# Fitting a two-helix face to a HEPN domain protein

A tryptophan on one of the target's helices, with two tyrosines nearby, gave this site its aromatic character. The target was a HEPN domain-containing protein from the Terrabacteria group, and its partner was a 78-residue minibinder. Every structure and outcome here was computed, and none was backed by an experiment.

Target sequence: MVLESVVIPKATHNLLQRLTGESRPDIALSLALKDLVRLRTESAEACIANFEKKYSMNFRDFVEAWKGGKIEDAYSYPVEQDYLEWEAAVTDLEALQEIVQWLA

Starting binder: SEQIKKRIGFFKRQIRKLAKKISERFNIEAEVYEKPDGLEVELKIPESIKNNFDLQSLIRRIERFQKSLREEIELYNQ

This is the structural model for those sequences.
Amino acid sequence: MVLESVVIPKATHNLLQRLTGESRPDIALSLALKDLVRLRTESAEACIANFEKKYSMNFRDFVEAWKGGKIEDAYSYPVEQDYLEWEAAVTDLEALQEIVQWLA
Amino acid sequence: SEQIKKRIGFFKRQIRKLAKKISERFNIEAEVYEKPDGLEVELKIPESIKNNFDLQSLIRRIERFQKSLREEIELYNQ
Repeated sequence: MVLESVVIPKATHNLLQRLTGESRPDIALSLALKDLVRLRTESAEACIANFEKKYSMNFRDFVEAWKGGKIEDAYSYPVEQDYLEWEAAVTDLEALQEIVQWLA
Repeated sequence: SEQIKKRIGFFKRQIRKLAKKISERFNIEAEVYEKPDGLEVELKIPESIKNNFDLQSLIRRIERFQKSLREEIELYNQ
């Protein structure tokens, strides 16, 4: 593990304590990072769940149906936007899961 | 064949949109070049932000669309 020294304002340290309930800065920072990852993960999962409900399939099946001409209005702006947003959420979730392993 | 052309167009649009998003969000130069096997994306990424989570996510997405584009071009040329 590589350690670095970081100088933060006293007000920043106080805010960390208020948000996390921890007086030790190292523990407070660890908790804040875990919360940030959890919140981003929940956001990506919610987006995926919404599209899975809208199309009644997972993203992998959606891509195959899209390639097979089975998605209504596949090249319309709304469907292309859905494809892009759904893909973004899937990619974000994968990247966040990799980060969670580092926060253990 | 016409379906393949439409998918090629879609993947090219997404790659260009993502490259533009990187350029605007991170204030870096991004260039997209047409190549026989797809699109090449050149990014001038400062060392200070190269490991930024959102930037890396966008790059990963570009790379996935580039792979899909290459696969469709190969099909089109069969």

The binder's first helix laid Arg7, Phe10 and Phe11 against that tryptophan, the target's Trp66. Its second helix ran along the target from Tyr83 to Ile99. Each step mutated the best design so far, the baseline, and was compared with it.

## The polar rim and the helix faces

We began with Q3N/R60E, which left predicted affinity about where it was. The binder's Gln3 had hydrogen-bonded to the target's Tyr75, which the shorter asparagine only grazed. Glutamate at 60 gave up a salt bridge to the target's Glu98 but still rested on Thr91. Neither polar link appeared essential, and the baseline stayed.

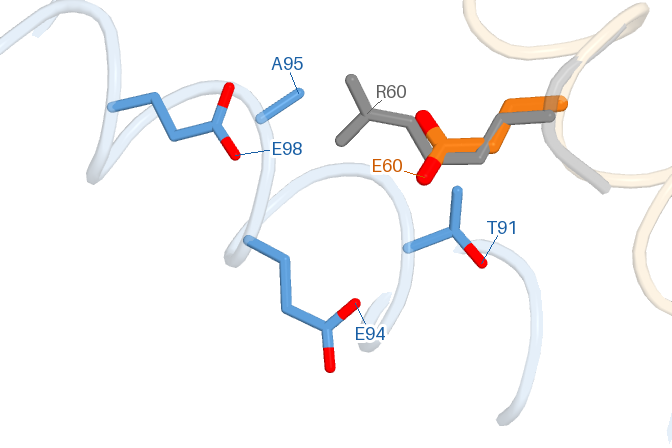
R60E near the target's Thr91 and Glu98, with the old side chain in gray, the new one in orange and target residues in blue. Throughout, dashed lines are the polar contacts of just the one model drawn; a bond that most other predictions lack is treated as absent in the text.

D54R also made no real difference to predicted binding and was left behind. On the binder's second helix, Asp54 had paired with the target's Arg40. Arginine put a like charge beside Arg40 but bridged to the target's Asp92, so the gain may have offset the loss.

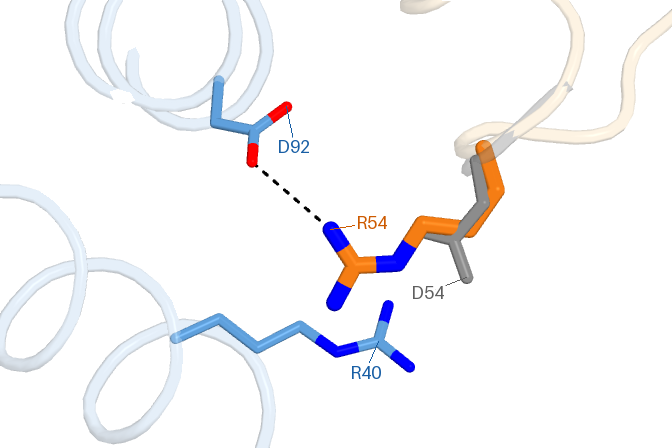
D54R with the target's Arg40 and Asp92.

With L18Q, the modelled interaction got weaker. Leu18, on the binder's first helix, had no consistent target contact, and glutamine merely brushed the target's Leu84. Contacts explained little, though a polar group may have disturbed the binder's own hydrophobic packing.

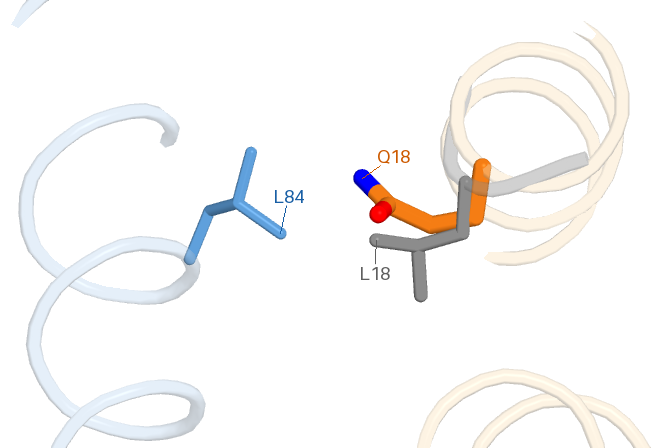
L18Q beside the target's Leu84.

F11M/F65Y was expected to bind about as well as the baseline. Methionine lay against the target's Trp66 as phenylalanine had. Tyrosine at 65 kept the ring on the target's Tyr83, Leu84 and Glu87 and added a hydrogen bond to Glu87. The pair was tolerated but not kept.

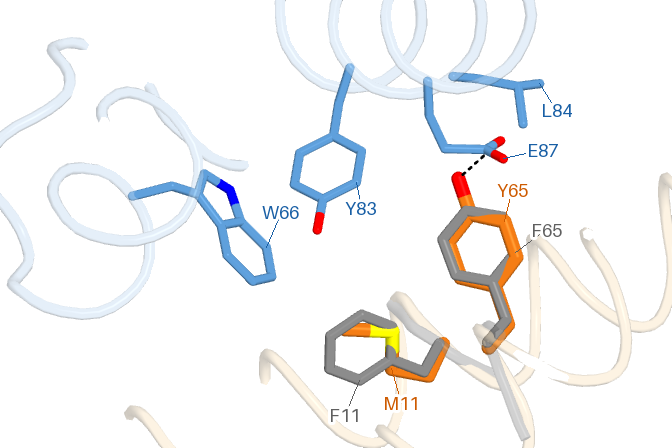
F11M and F65Y with the target's Trp66, Tyr83, Leu84 and Glu87.

Predicted affinity increased with Q3R/R64K, which became the baseline. Arginine at 3 traded the hydrogen bond to the target's Tyr75 for glancing contact with Gly68, Gly69 and Tyr75. Lysine at 64, like arginine before it, hydrogen-bonded to the target's Thr91 and bridged to Glu94. The contacts offered no clear reason, and this step alone could not credit either mutation.

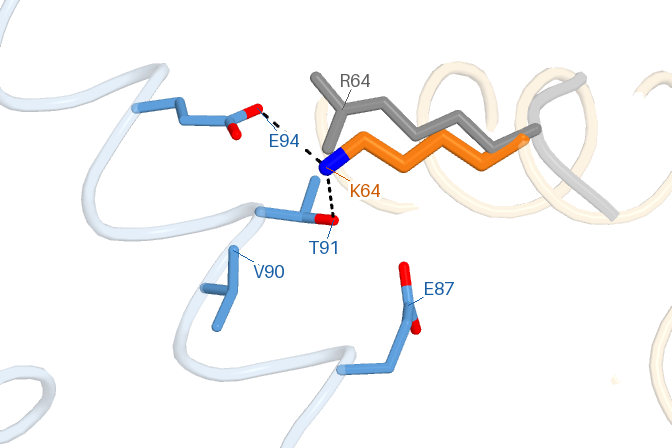
R64K among the target's Glu87, Val90, Thr91 and Glu94.

## Around Lys67 and Leu84 of the target

E72Y made predicted binding much weaker. Glu72, on the binder's second helix, had only skimmed the target's Lys67, whereas tyrosine pressed against it. The binder's Arg7 switched its hydrogen bond from the backbone of Lys67 to that of Trp66. A bulky neutral ring probably suited this lysine less well than a negative charge did.

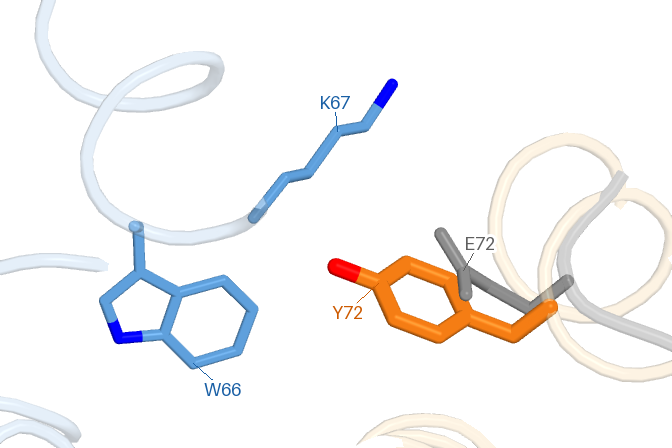
E72Y near the target's Trp66 and Lys67.

K17R was expected to be a stronger binder and was carried forward. The first-helix lysine had lightly touched the target's Gln81 and Leu84, while arginine made no lasting contact. The benefit may have been indirect: the binder's Phe10 now reached Leu84, and its Glu72 formed a salt bridge with the target's Lys67.

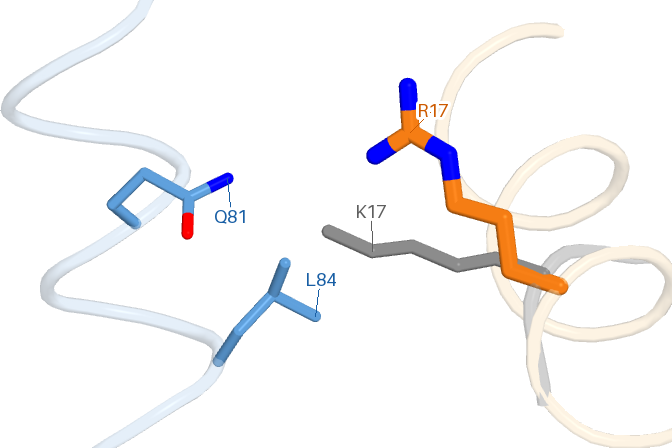
K17R near the target's Gln81 and Leu84.

## Along the target's Tyr83 to Ile99 stretch

The modelled interaction weakened with K21R/K64R, so both were dropped. Neither residue at binder position 21 engaged the target, and arginine at 64 kept the links to the target's Thr91 and Glu94. Elsewhere, the binder's Phe10, Arg60 and Glu72 lost their respective contacts with Leu84, Ala95 and Lys67, perhaps through a small shift in seating.

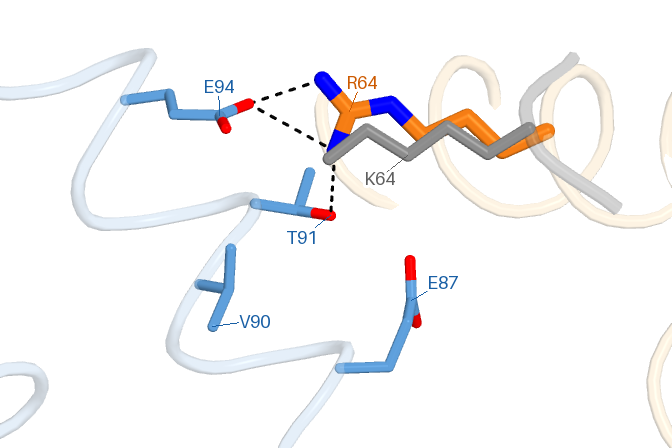
K64R with the target's Glu87, Thr91 and Glu94.

R60P decreased predicted affinity sharply. The binder's Arg60 had lain across the target's Thr91 and Ala95 and bridged to Glu98, and proline did none of this. The binder's Ser57 also lost its hydrogen bond to the target's Asp92. Since glutamate had been tolerated here, the likelier cause was proline distorting the helix, as its backbone cannot donate a hydrogen bond.

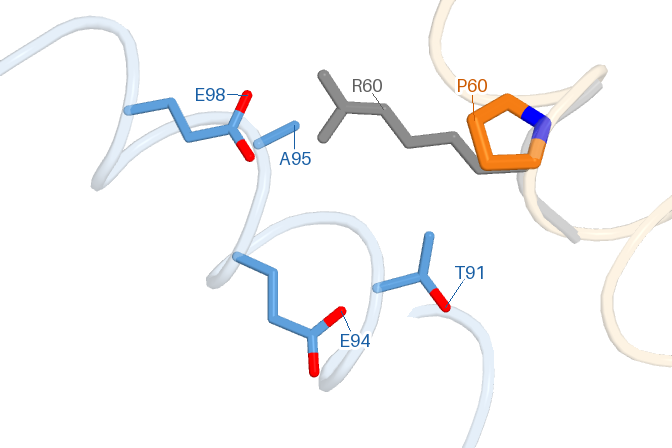
R60P facing the target's Thr91, Ala95 and Glu98.

R13N/F65V was expected to be a far weaker binder. Asparagine lost the salt bridge from Arg13 to the target's Glu80, and valine fell short of the target's Tyr83 and Glu87, where the ring had sat. The binder's Phe11 also came off Trp66. With both helices altered, the blame could not be divided.

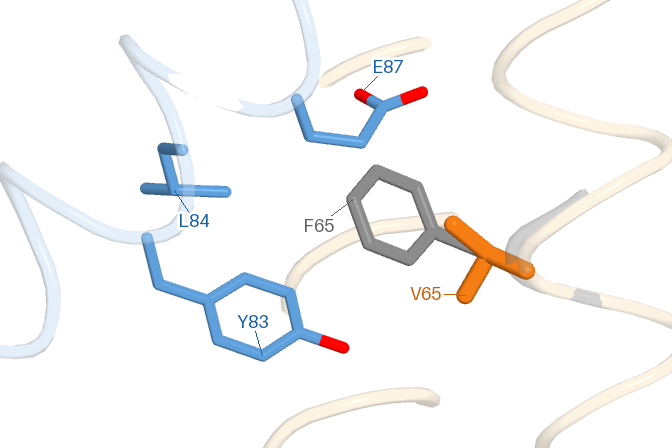
F65V opposite the target's Tyr83, Leu84 and Glu87.

Predicted binding was essentially unchanged by F53Y, and phenylalanine stayed. Tyrosine still covered the target's Ala95, Leu96 and Ile99, but left Arg40 and hydrogen-bonded to Asp92. The binder's Asp54 and Ser57 lost their links to those two residues, suggesting an even exchange of polar contacts.

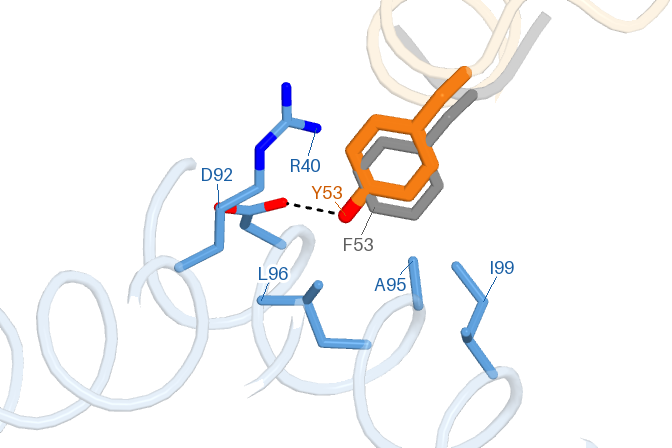
F53Y with the target's Arg40, Asp92, Ala95, Leu96 and Ile99.

With F65I, the modelled interaction got much weaker. Like valine, isoleucine failed to keep the ring's contacts with the target's Tyr83 and Glu87, and this time no second mutation clouded the result. Hydrophobicity alone seemed insufficient: the position apparently needed the reach and flat face that phenylalanine and tyrosine shared.

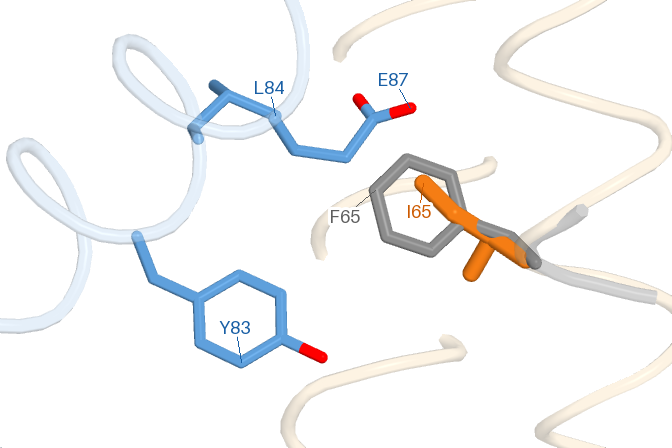
F65I opposite the target's Tyr83, Leu84 and Glu87.

K64I decreased predicted affinity. The binder's lysine had bonded to the target's Thr91 and Glu94, while isoleucine made only faint contact with Glu87 and Thr91. A short, uncharged side chain was probably a poor match for this acidic surface.

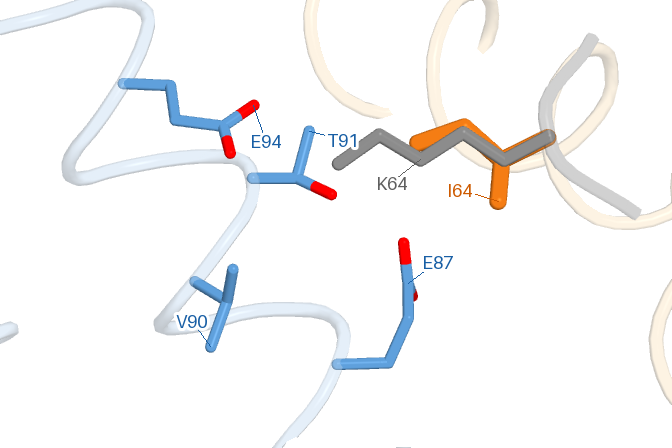
K64I among the target's Glu87, Thr91 and Glu94.

## The loop around the target's Tyr75

R7T/D54Q left predicted binding much the same and was not adopted. Threonine still touched the target's Trp66 and Lys67 and hydrogen-bonded to Tyr75, but lost the bond to the Lys67 backbone. The binder's Arg3 took over that bond and settled against Gly68 and Gly69, possibly compensating. Glutamine at 54 reduced the salt bridge with the target's Arg40 to a slight touch.

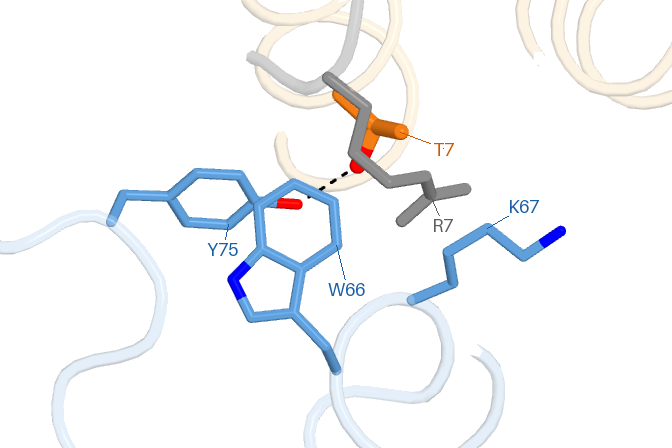
R7T beside the target's Trp66, Lys67 and Tyr75.

For K6L, predicted affinity held level, and lysine remained. Both side chains leaned on the target's Tyr75 from the first helix, which suggested that the contact relied on their carbon atoms more than on charge.

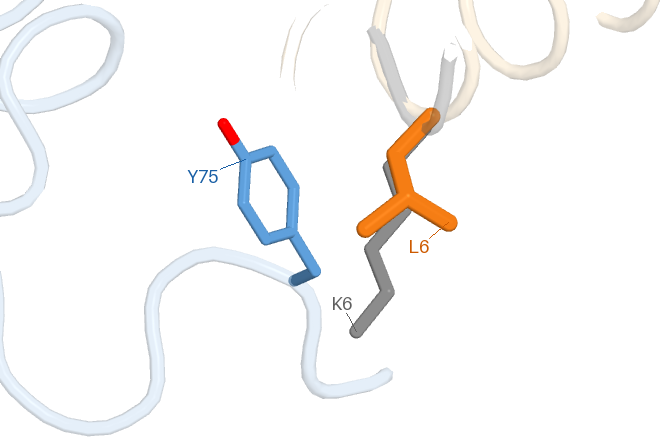
K6L against the target's Tyr75.

## The target's Ile99 patch and Thr91

F53W was expected to be a weaker binder. Tryptophan met the same target residues as phenylalanine: Arg40, Ala95, Leu96 and Ile99. However, the binder's Asp54, Arg7 and Phe10 lost contacts with Arg40, Tyr75 and Leu84, while its Arg61 and Lys64 gained some. The larger ring may have tilted the whole binder.

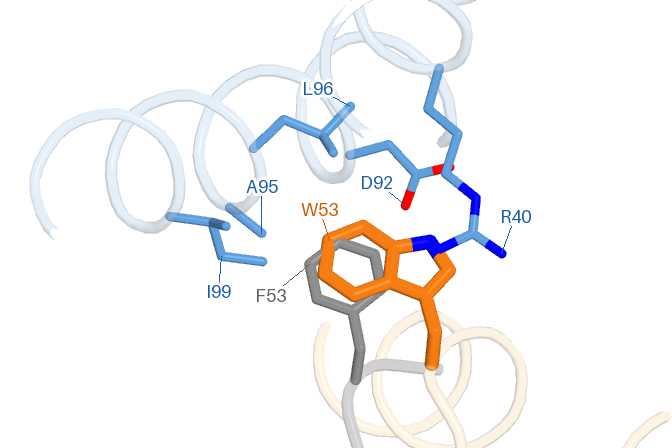
F53W with the target's Arg40, Ala95, Leu96 and Ile99.

K64R on its own made predicted binding weaker. Both residues bonded to the target's Thr91 and Glu94, so the contacts did not explain it. The result did isolate a preference for lysine, which suggested that R64K had contributed to the earlier gain.

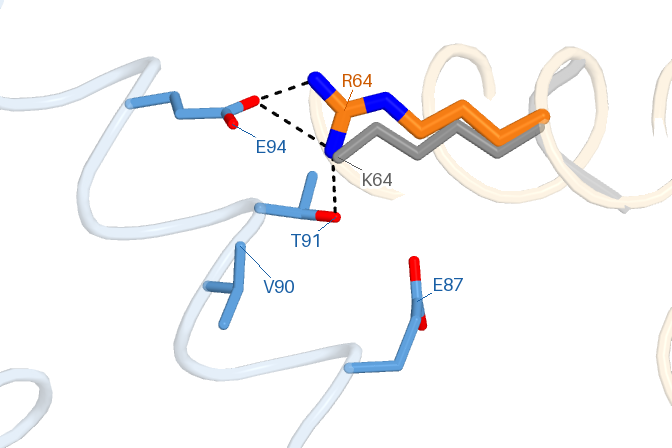
K64R near the target's Glu87, Thr91 and Glu94.

With R61I, the modelled interaction got stronger, and the mutation was kept. Arginine had bridged to the target's Glu87 and lain over Ala88 and Thr91. Isoleucine retained only the latter two, whose methyl groups plausibly suited a compact hydrophobic partner. The binder's first helix also adjusted: Arg7 left Tyr75, Phe10 and Gln14 left Leu84, and new contacts joined Phe10 to Tyr75, Gln14 to the Glu80 backbone and Arg17 to Tyr77.

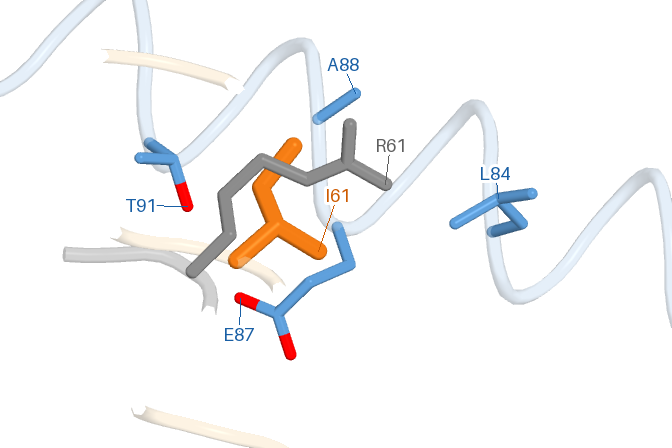
R61I with the target's Leu84, Glu87, Ala88 and Thr91.

## The whole interface

The best design carried Q3R/K17R/R61I/R64K. It was expected to be a far stronger binder than the starting design, and its interface was modelled with confidence.

Final binder: SERIKKRIGFFKRQIRRLAKKISERFNIEAEVYEKPDGLEVELKIPESIKNNFDLQSLIRIIEKFQKSLREEIELYNQ

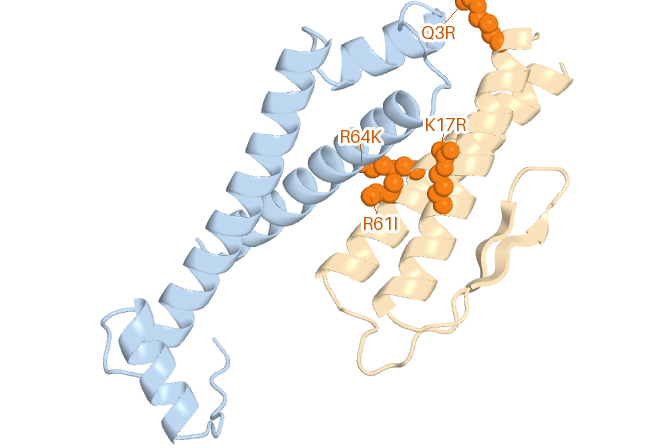
The final complex, with the target in pale blue, the binder in pale orange and the changed side chains as orange spheres.

On the binder's first helix, the predictions favored nonpolar cover for the target's Trp66, supplied by Phe10 and Phe11, with leucine retained at 18. Arginine was preferred to lysine at 17, where it ultimately joined Arg13 in pairing with the target's Glu80.

On the second helix, they favored an aromatic ring at 65 against the target's Tyr83, Leu84 and Glu87, and phenylalanine or tyrosine at 53 over Ala95, Leu96 and Ile99. Isoleucine suited position 61 above the target's Ala88 and Thr91, and lysine suited 64 between Glu87 and Glu94. Binder positions 6, 7 and 54 appeared more forgiving.

The predictions argued against valine or isoleucine at 65, tryptophan at 53, proline at 60, arginine or isoleucine at 64, glutamine at 18, and tyrosine in place of the binder's Glu72 beside the target's Lys67.